# Fitting a minibinder to a Knr4/Smi1-like domain

The surface this binder covers is a patch of greasy side chains, supplied by a helix and neighboring strands and bordered by mostly acidic residues. It belongs to a Knr4/Smi1-like domain-containing protein from an unclassified Flavobacterium. The binder is a 90-residue helical minibinder that meets it mainly through helix 3.

Target sequence: MINDLKNLMSSLDDEFGGDIGFIKPCNDNLVDEAEKQLDCKLPTVFKQFYQEESNGLRIDNKVIYSIYDEKQKKTFSENLQRANDPKTSYWFKFKPEIFNDYLVIGSDGEICFAIYKHRELDNPTIYICENPNAKKDVILEKLDFGLVDLIKVMVDNAFN

Starting binder: SRELRERFRRATRAAKARVRELERENPDVSAEEILEAIKDVFSEYFPSSRDRLRLLFIYHRLRRAALNGDKRGDIFAKLLRFFRSLAARQ

The predicted pose of the binder on its target:
């Protein structure tokens, strides 16, 4: 069994450590608190990411959101709790009846990255949605890969 | 691979034809509209999830450049280099 996430994150630190924003991993209580606040269980690959690798990730203009920690100032534009709170979320205001079933886990400012909350608790498939502020329809498109491949595509786009 | 290079050539020809059609319909068509049309054509020819996400990332970068006044020729050249790179990787 190969730990693809751990191997990816280690190689990113080795090759791009000065150009990728890493944040100290969460303690166990922080993830549990986030799950309560979100009323959503985080899939195993995301728990592993937050607890063992990094509390969020910044690659160029692309982010995987940090879990909010009131003892630390967030260093990224938005945190996981705010991105998924109907009162503060940019994405929920356009189509709340759709986004209620999804957890937004990141963005590049023009595309959100999300997972579907109700089906897969291990390594869920990523969905994407383009920013609807240009009068585009709100369409969540299912990709055919999960978090590890999403990060790989983010890195590839940022560094060529 | 020979198949990927041929698919790239077909996609490029289709995108150029679509751009010429748009320019005939509206000589004042914007760089943003041209970019979207090219995006749509290449999405048909390179439909994998990885290629679609790569395309969207570059599309939005070039759209911002177009809105900031970069020349259409420079934007188009960057887009073709990107897609040629996609064809080489697959």
């Amino acid at each position: 069994m190969i730990n693809d996430l751990k191997n990816l994150m280690s190689s990113l630190d080795d090759e791009f450590g000065g150009d990728i924003g890493f944040i100290k991993p969460c303690n166990d209580n922080l993830v549990d608190e986030a799950e309560k606040q979100l009323d959503c269980k985080l899939p195993t690959v995301f728990k592993q990411f937050y607890q063992e690798e990094s509390n969020g990730l910044r690659i160029d203009n692309k982010v995987i959101y940090s879990i909010y920690d009131e003892k630390q100032k967030k260093t990224f534009s938005e945190n996981l709790q705010r991105a998924n709170d109907p009162k503060t979320s940019y994405w929920f205001k356009f189509k709340p009846e759709i986004f209620n079933d999804y957890l937004v886990i990141g963005s590049d400012g023009e595309i959100c990255f999300a997972i579907y909350k109700h089906r897969e608790l291990d390594n869920p498939t990523i969905y994407i949605c383009e920013n609807p502020n240009a009068k585009k329809d709100v369409i969540l498109e299912k990709l055919d890969f999960g978090l590890v491949d999403l990060i790989k595509v983010m890195v590839d786009n940022a560094f060529n | 691979s020979r198949e990927l290079r041929e698919r790239f050539r077909r996609a490029t020809r289709a995108a150029k034809a679509r751009v010429r059609e748009l320019e005939r319909e509206n000589p004042d068509v914007s760089a943003e509209e041209i970019l979207e049309a090219i995006k749509d054509v290449f999405s048909e020819y390179f439909p994998s999830s990885r290629d679609r996400l790569r395309l969207l990332f570059i599309y939005h970068r070039l759209r911002r450049a177009a809105l900031n006044g970069d020349k259409r020729g420079d934007i188009f050249a960057k887009l073709l280099r990107f897609f040629r790179s996609l064809a080489a990787r697959q």

Every structure and binding outcome here comes from computation, not from an experiment. Each round makes substitutions in the best binder so far, called the parent.

## Round 1: Positions 49 and 56

If the parent acquires S49I and L56F, which way does binding move?

Prediction: sharply downward.

The binder's S49 nestles against the target's L143–F145 loop and hydrogen-bonds to both the backbone and side chain of D144. L56 rests on target I111 and E130. Isoleucine cannot make serine's side-chain hydrogen bonds, and both replacements add bulk. Either could be responsible, as the variant finds no reliable placement.

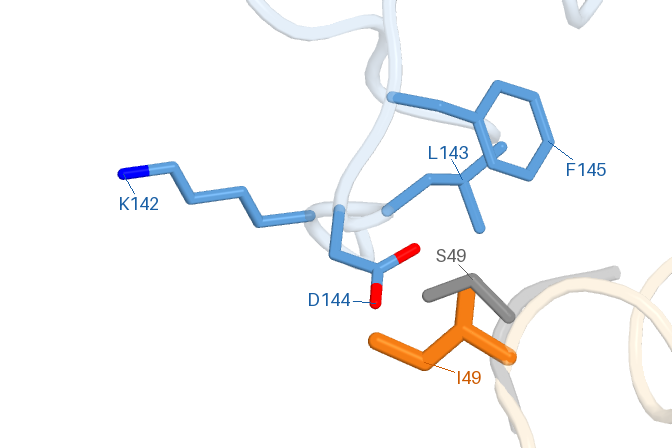
S49I beside target K142, L143, D144 and F145, with the old side chain gray, the new one orange and target residues blue. The close-ups each come from a single predicted structure, whose polar contacts are dashed; the text goes by what most predictions agree on, which may be fewer bonds.

## Round 2: Positions 50, 53 and 59

Is the R50E, L53F, Y59L variant worse at binding than the parent?

Prediction: yes, much worse.

In the parent, R50 forms a salt bridge with target D149, L53 sits against target I128 and V153, and Y59 only grazes target E130. Glutamate may repel the former salt-bridge partner, and phenylalanine may crowd the leucine's space. The variant's position is too uncertain to tell.

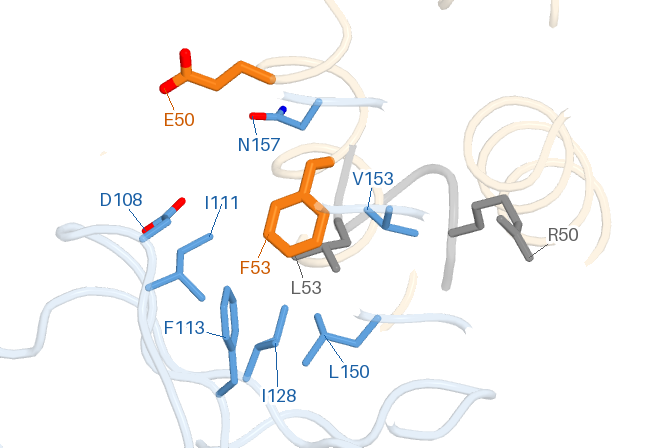
L53F and R50E, with target residues including I128, L150 and V153.

## Round 3: Positions 39, 57 and 58

Do K39E, F57L and I58A give better affinity than the parent has?

Prediction: no, far poorer affinity.

The binder's F57 reaches across target K62, D108, I111, F113, V153, M154 and N157. Leucine keeps only D108 and N157, giving up the hydrophobic partners. On helix 2, K39E loses a salt bridge to target E130, while position 58 brushes target N157 either way. The missing ring is a plausible cause, though it is not tested alone.

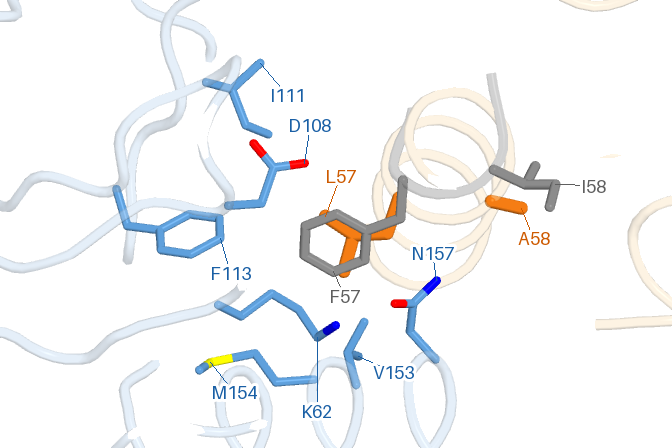
F57L and I58A, with target residues including I111, F113, M154 and N157.

## Round 4: Positions 52 and 57

With R52V and F57R, does the binder still hold onto the target as well?

Prediction: no, it holds on far less well.

Valine cannot keep R52's salt bridge to target E141. Arginine at 57 would bring a charge into a largely greasy pocket, close to the target's positive K62. That looks costly, but no dependable complex emerges to show it.

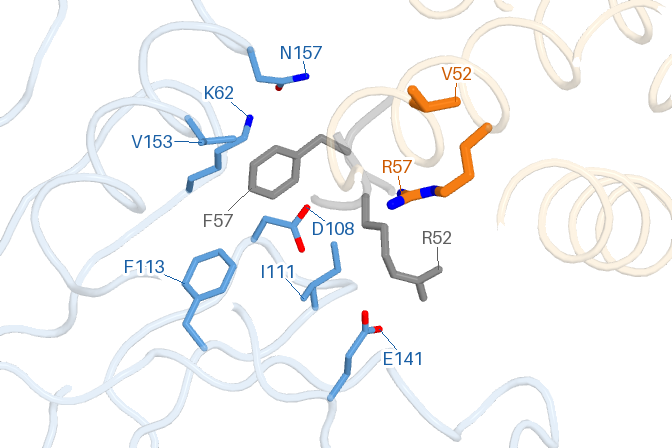
F57R and R52V laid onto the parent's pose, with target residues including K62, F113 and E141.

## Round 5: Positions 50, 54 and 56

Are R50E, R54E and L56K likely to strengthen binding?

Prediction: no, they probably weaken it.

The binder's arginines lose their salt bridges to target D149 and D156. E50 instead lies against target F145 and V153, and E54 against N157. K56 trades contact with target I111 for I128 and pairs with E130 and E141. Those new bridges apparently cannot offset two charge reversals beside an acidic surface.

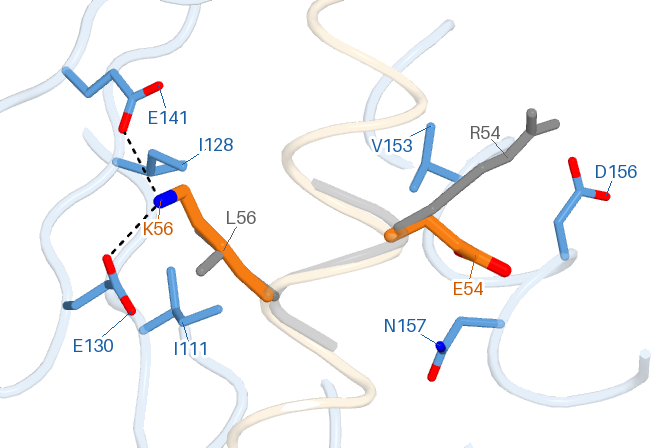
L56K and R54E, with target residues including E130, E141, D156 and N157.

## Round 6: Positions 39 and 86

Suppose the parent takes on K39R and L86F: where does binding go?

Prediction: upward, most likely.

R39 keeps the lysine's salt bridge to target E130, and its nearby like charge is now target K135 instead of K136. Position 86, on helix 4, has no lasting target contact before or after, and binder L56 slips off target I111. These contacts do not explain the gain. Both substitutions carry forward into a new parent.

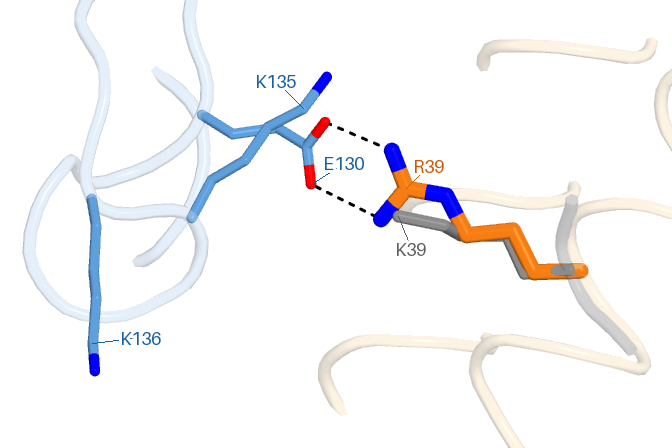
K39R with target E130, K135 and K136.

## Round 7: Positions 52 and 64

Does the R52Q, R64Q variant bind worse than the parent?

Prediction: no, they are comparable.

Q52 gives up the salt bridge to target E141. Q64 hydrogen-bonds to target E110, which the arginine hardly reached. The changes may cancel, or both contacts may matter little. The parent stays.

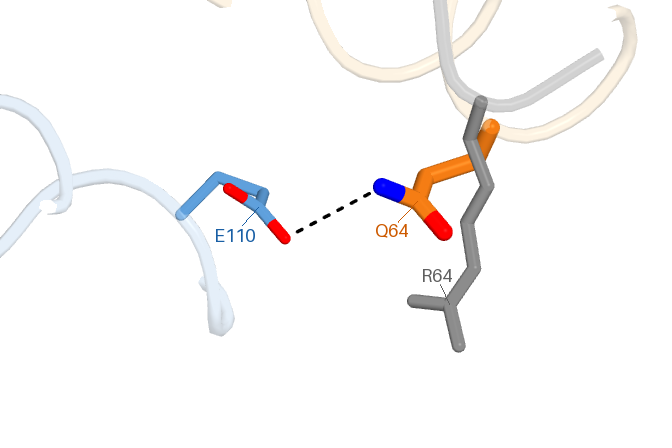
R64Q with target E110.

## Round 8: Positions 54 and 89

Do R54H and R89Q raise affinity above the parent's?

Prediction: no, affinity is about equal.

Both binder arginines lose salt bridges to target D156. The H54 ring instead lies along target V153, D156 and N157, while Q89, on helix 4, touches and hydrogen-bonds to target N160. Packing and polar contacts seem able to stand in for these charge pairs. Neither substitution is kept.

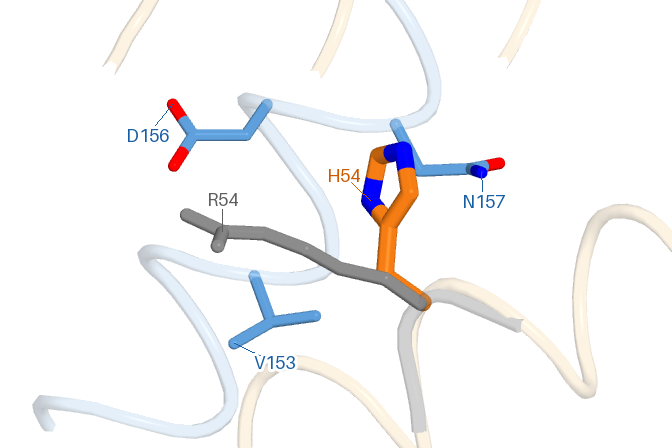
R54H with target V153, D156 and N157.

## Round 9: Positions 13, 39 and 54

Does the R13E, R39F, R54Y variant grip the target as well as the parent does?

Prediction: yes, and even better.

Y54 exchanges a salt bridge for packing along target V153, D156 and N157. F39 loses its bridge to target E130, and position 13, on helix 1, stays clear of the target. Other binder arginines take up the freed acids: R50 pairs with D156 and R52 with E130. Binder R61 also gains a hydrogen bond to target N61.

Tyrosine's broad ring may suit the target helix, but the credit belongs to the trio. This variant becomes the parent.

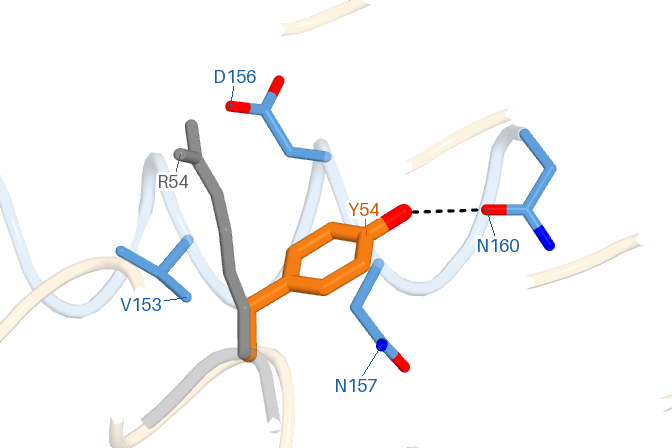
R54Y with target V153, D156, N157 and N160.

## Round 10: Positions 56 and 59

Should L56A and Y59R strengthen binding?

Prediction: no, they probably weaken it greatly.

Where L56 leaned on target E130, alanine only skims E130 and I111. R59 turns the tyrosine's glancing contact with E130 into a salt bridge, but binder R52 loses its own bridge there and its packing on target E141. The likely net effect is less packing, with one bridge merely replacing another.

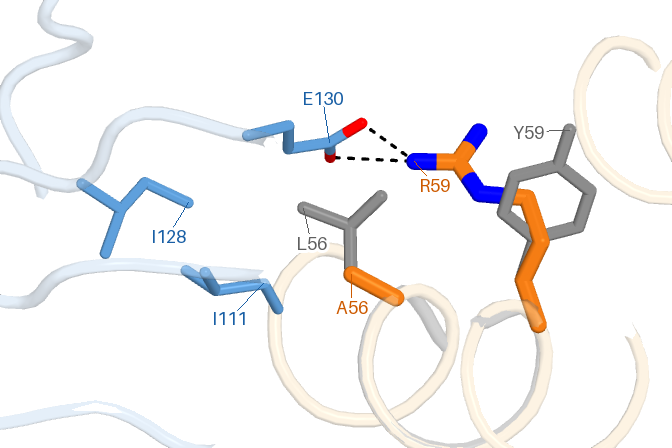
L56A and Y59R with target I111, I128 and E130.

## Round 11: Positions 53, 61 and 89

If L53Q, R61N and R89G enter the parent, how does binding shift?

Prediction: steeply downward.

Glutamine would put a polar amide against target I128 and V153, where L53 fits. The other substitutions remove the charges that pair binder R61 with target D60 and binder R89 with target D156. The variant has no trustworthy pose, so these costs cannot be separated.

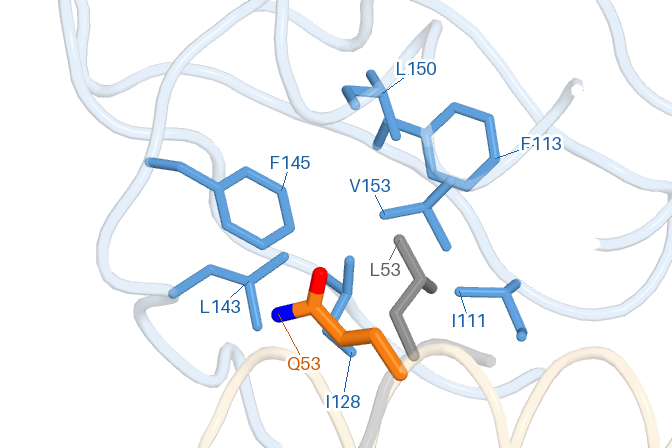
L53Q laid onto the parent's pose, with target residues including I128, F145 and V153.

## Round 12: Positions 50, 56 and 57

Is the R50Y, L56Y, F57D variant a weaker binder than the parent?

Prediction: yes, far weaker.

Y50 stays on target V153 and swaps the salt bridge to D156 for a hydrogen bond. Y56 extends from target E130 to I111 and I128 and hydrogen-bonds to E141, while binder R52 loses its E130 bridge. D57 pairs with target K62, but sits near the like-charged D108 and abandons all of phenylalanine's packing. That loss probably outweighs what the tyrosines add.

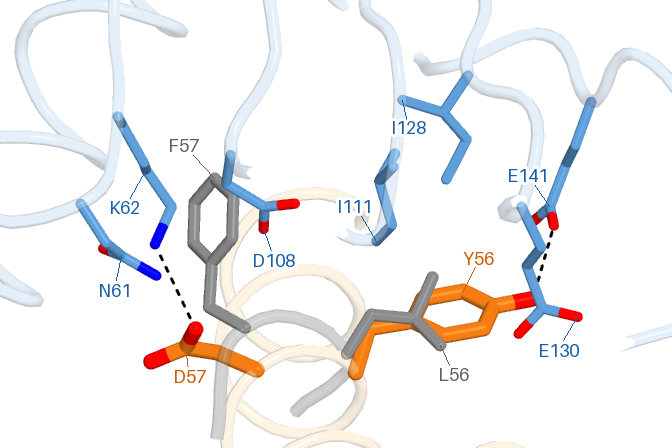
F57D and L56Y, with target residues including K62, D108, I111 and E141.

## Round 13: Positions 53, 56 and 60

Do L53K, L56M and H60K improve on the parent's affinity?

Prediction: no, affinity is much poorer.

The binder's H60 lies against target E110 and I111 and hydrogen-bonds to E130, a fit that flexible lysine may not reproduce. L56M is chemically mild, whereas L53K would press a charge against target I128 and V153. With no settled pose, these explanations remain guesses.

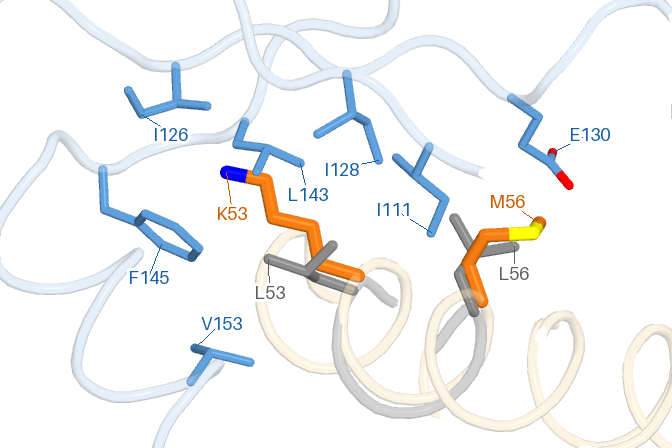
L53K and L56M laid onto the parent's pose, with target residues including I128, E130 and V153.

## Round 14: Positions 58 and 63

Carrying I58E and R63Y, does the binder hold on as well as before?

Prediction: no, much less well.

E58 hydrogen-bonds to target N157, which isoleucine scarcely touched, and Y63 loses arginine's contact with target A134. The whole binder shifts: its E3 and L4 reach the target's C-terminal end, while its S49 lets go of target L143 and D144. Losing that loop contact may be the cost, though what triggers the shift is unclear.

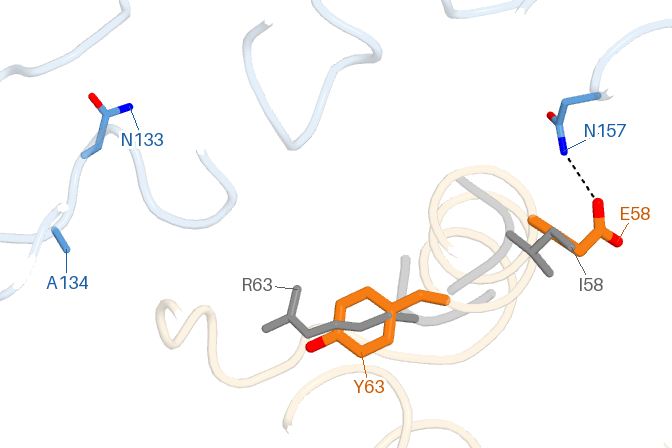
I58E and R63Y with target N133, A134 and N157.

## Round 15: Positions 53, 57 and 59

Are L53F, F57Y and Y59I likely to tighten binding?

Prediction: no, they probably loosen it considerably.

Y59I alters only a faint contact with target E130. L53F adds bulk against target I128 and V153, and F57Y adds a hydroxyl inside the pocket lined by target I111, F113 and M154. Crowding is plausible, but the variant cannot be placed with confidence.

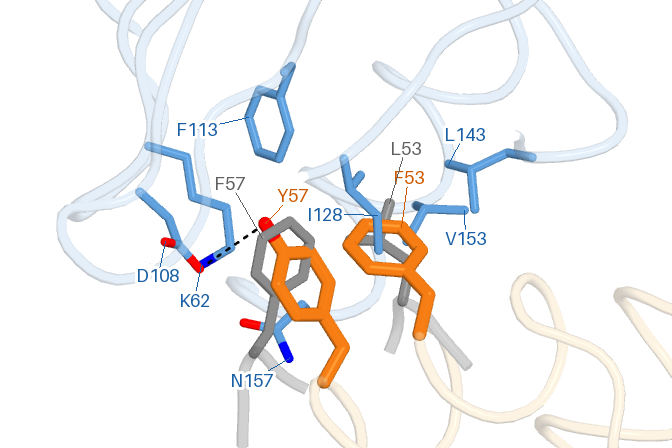
F57Y and L53F, with target residues including F113, I128 and V153.

## What this target wants

The best design comes from round 9. It differs from the start by R13E, K39F, R54Y and L86F, has a confidently modelled interface, and is predicted to bind far better.

Final binder: SRELRERFRRATEAAKARVRELERENPDVSAEEILEAIFDVFSEYFPSSRDRLYLLFIYHRLRRAALNGDKRGDIFAKLLRFFRSFAARQ

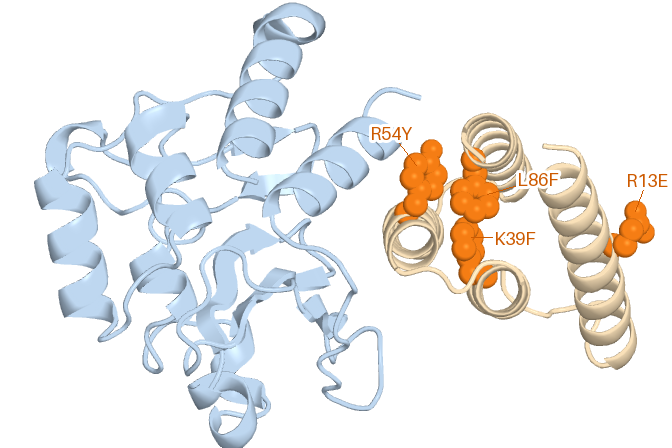
The final complex, with the target pale blue, the binder pale orange and side chains that differ from the start as orange spheres.

The predictions favor a hydrophobic center on helix 3: phenylalanine at 57 against target I111, F113 and M154, and leucine at 53 against target I128 and V153. Around it, they favor keeping a small serine at 49 for the target's D144 loop, leucine at 56 and histidine at 60. Every variant altering these positions fares worse, although each carries other substitutions too.

The edge appears more forgiving. Tyrosine at 54 packs along the target helix, and binder arginines at 50, 52, 61, 64 and 89 meet the acidic border, though those at 52, 64 and 89 look replaceable. Position 39 needs no salt bridge.

The predictions argue against charged, polar or resized side chains at 53 and 57, against acids at 50, 54 and 58 near the target helix, and against trading central packing for a new salt bridge.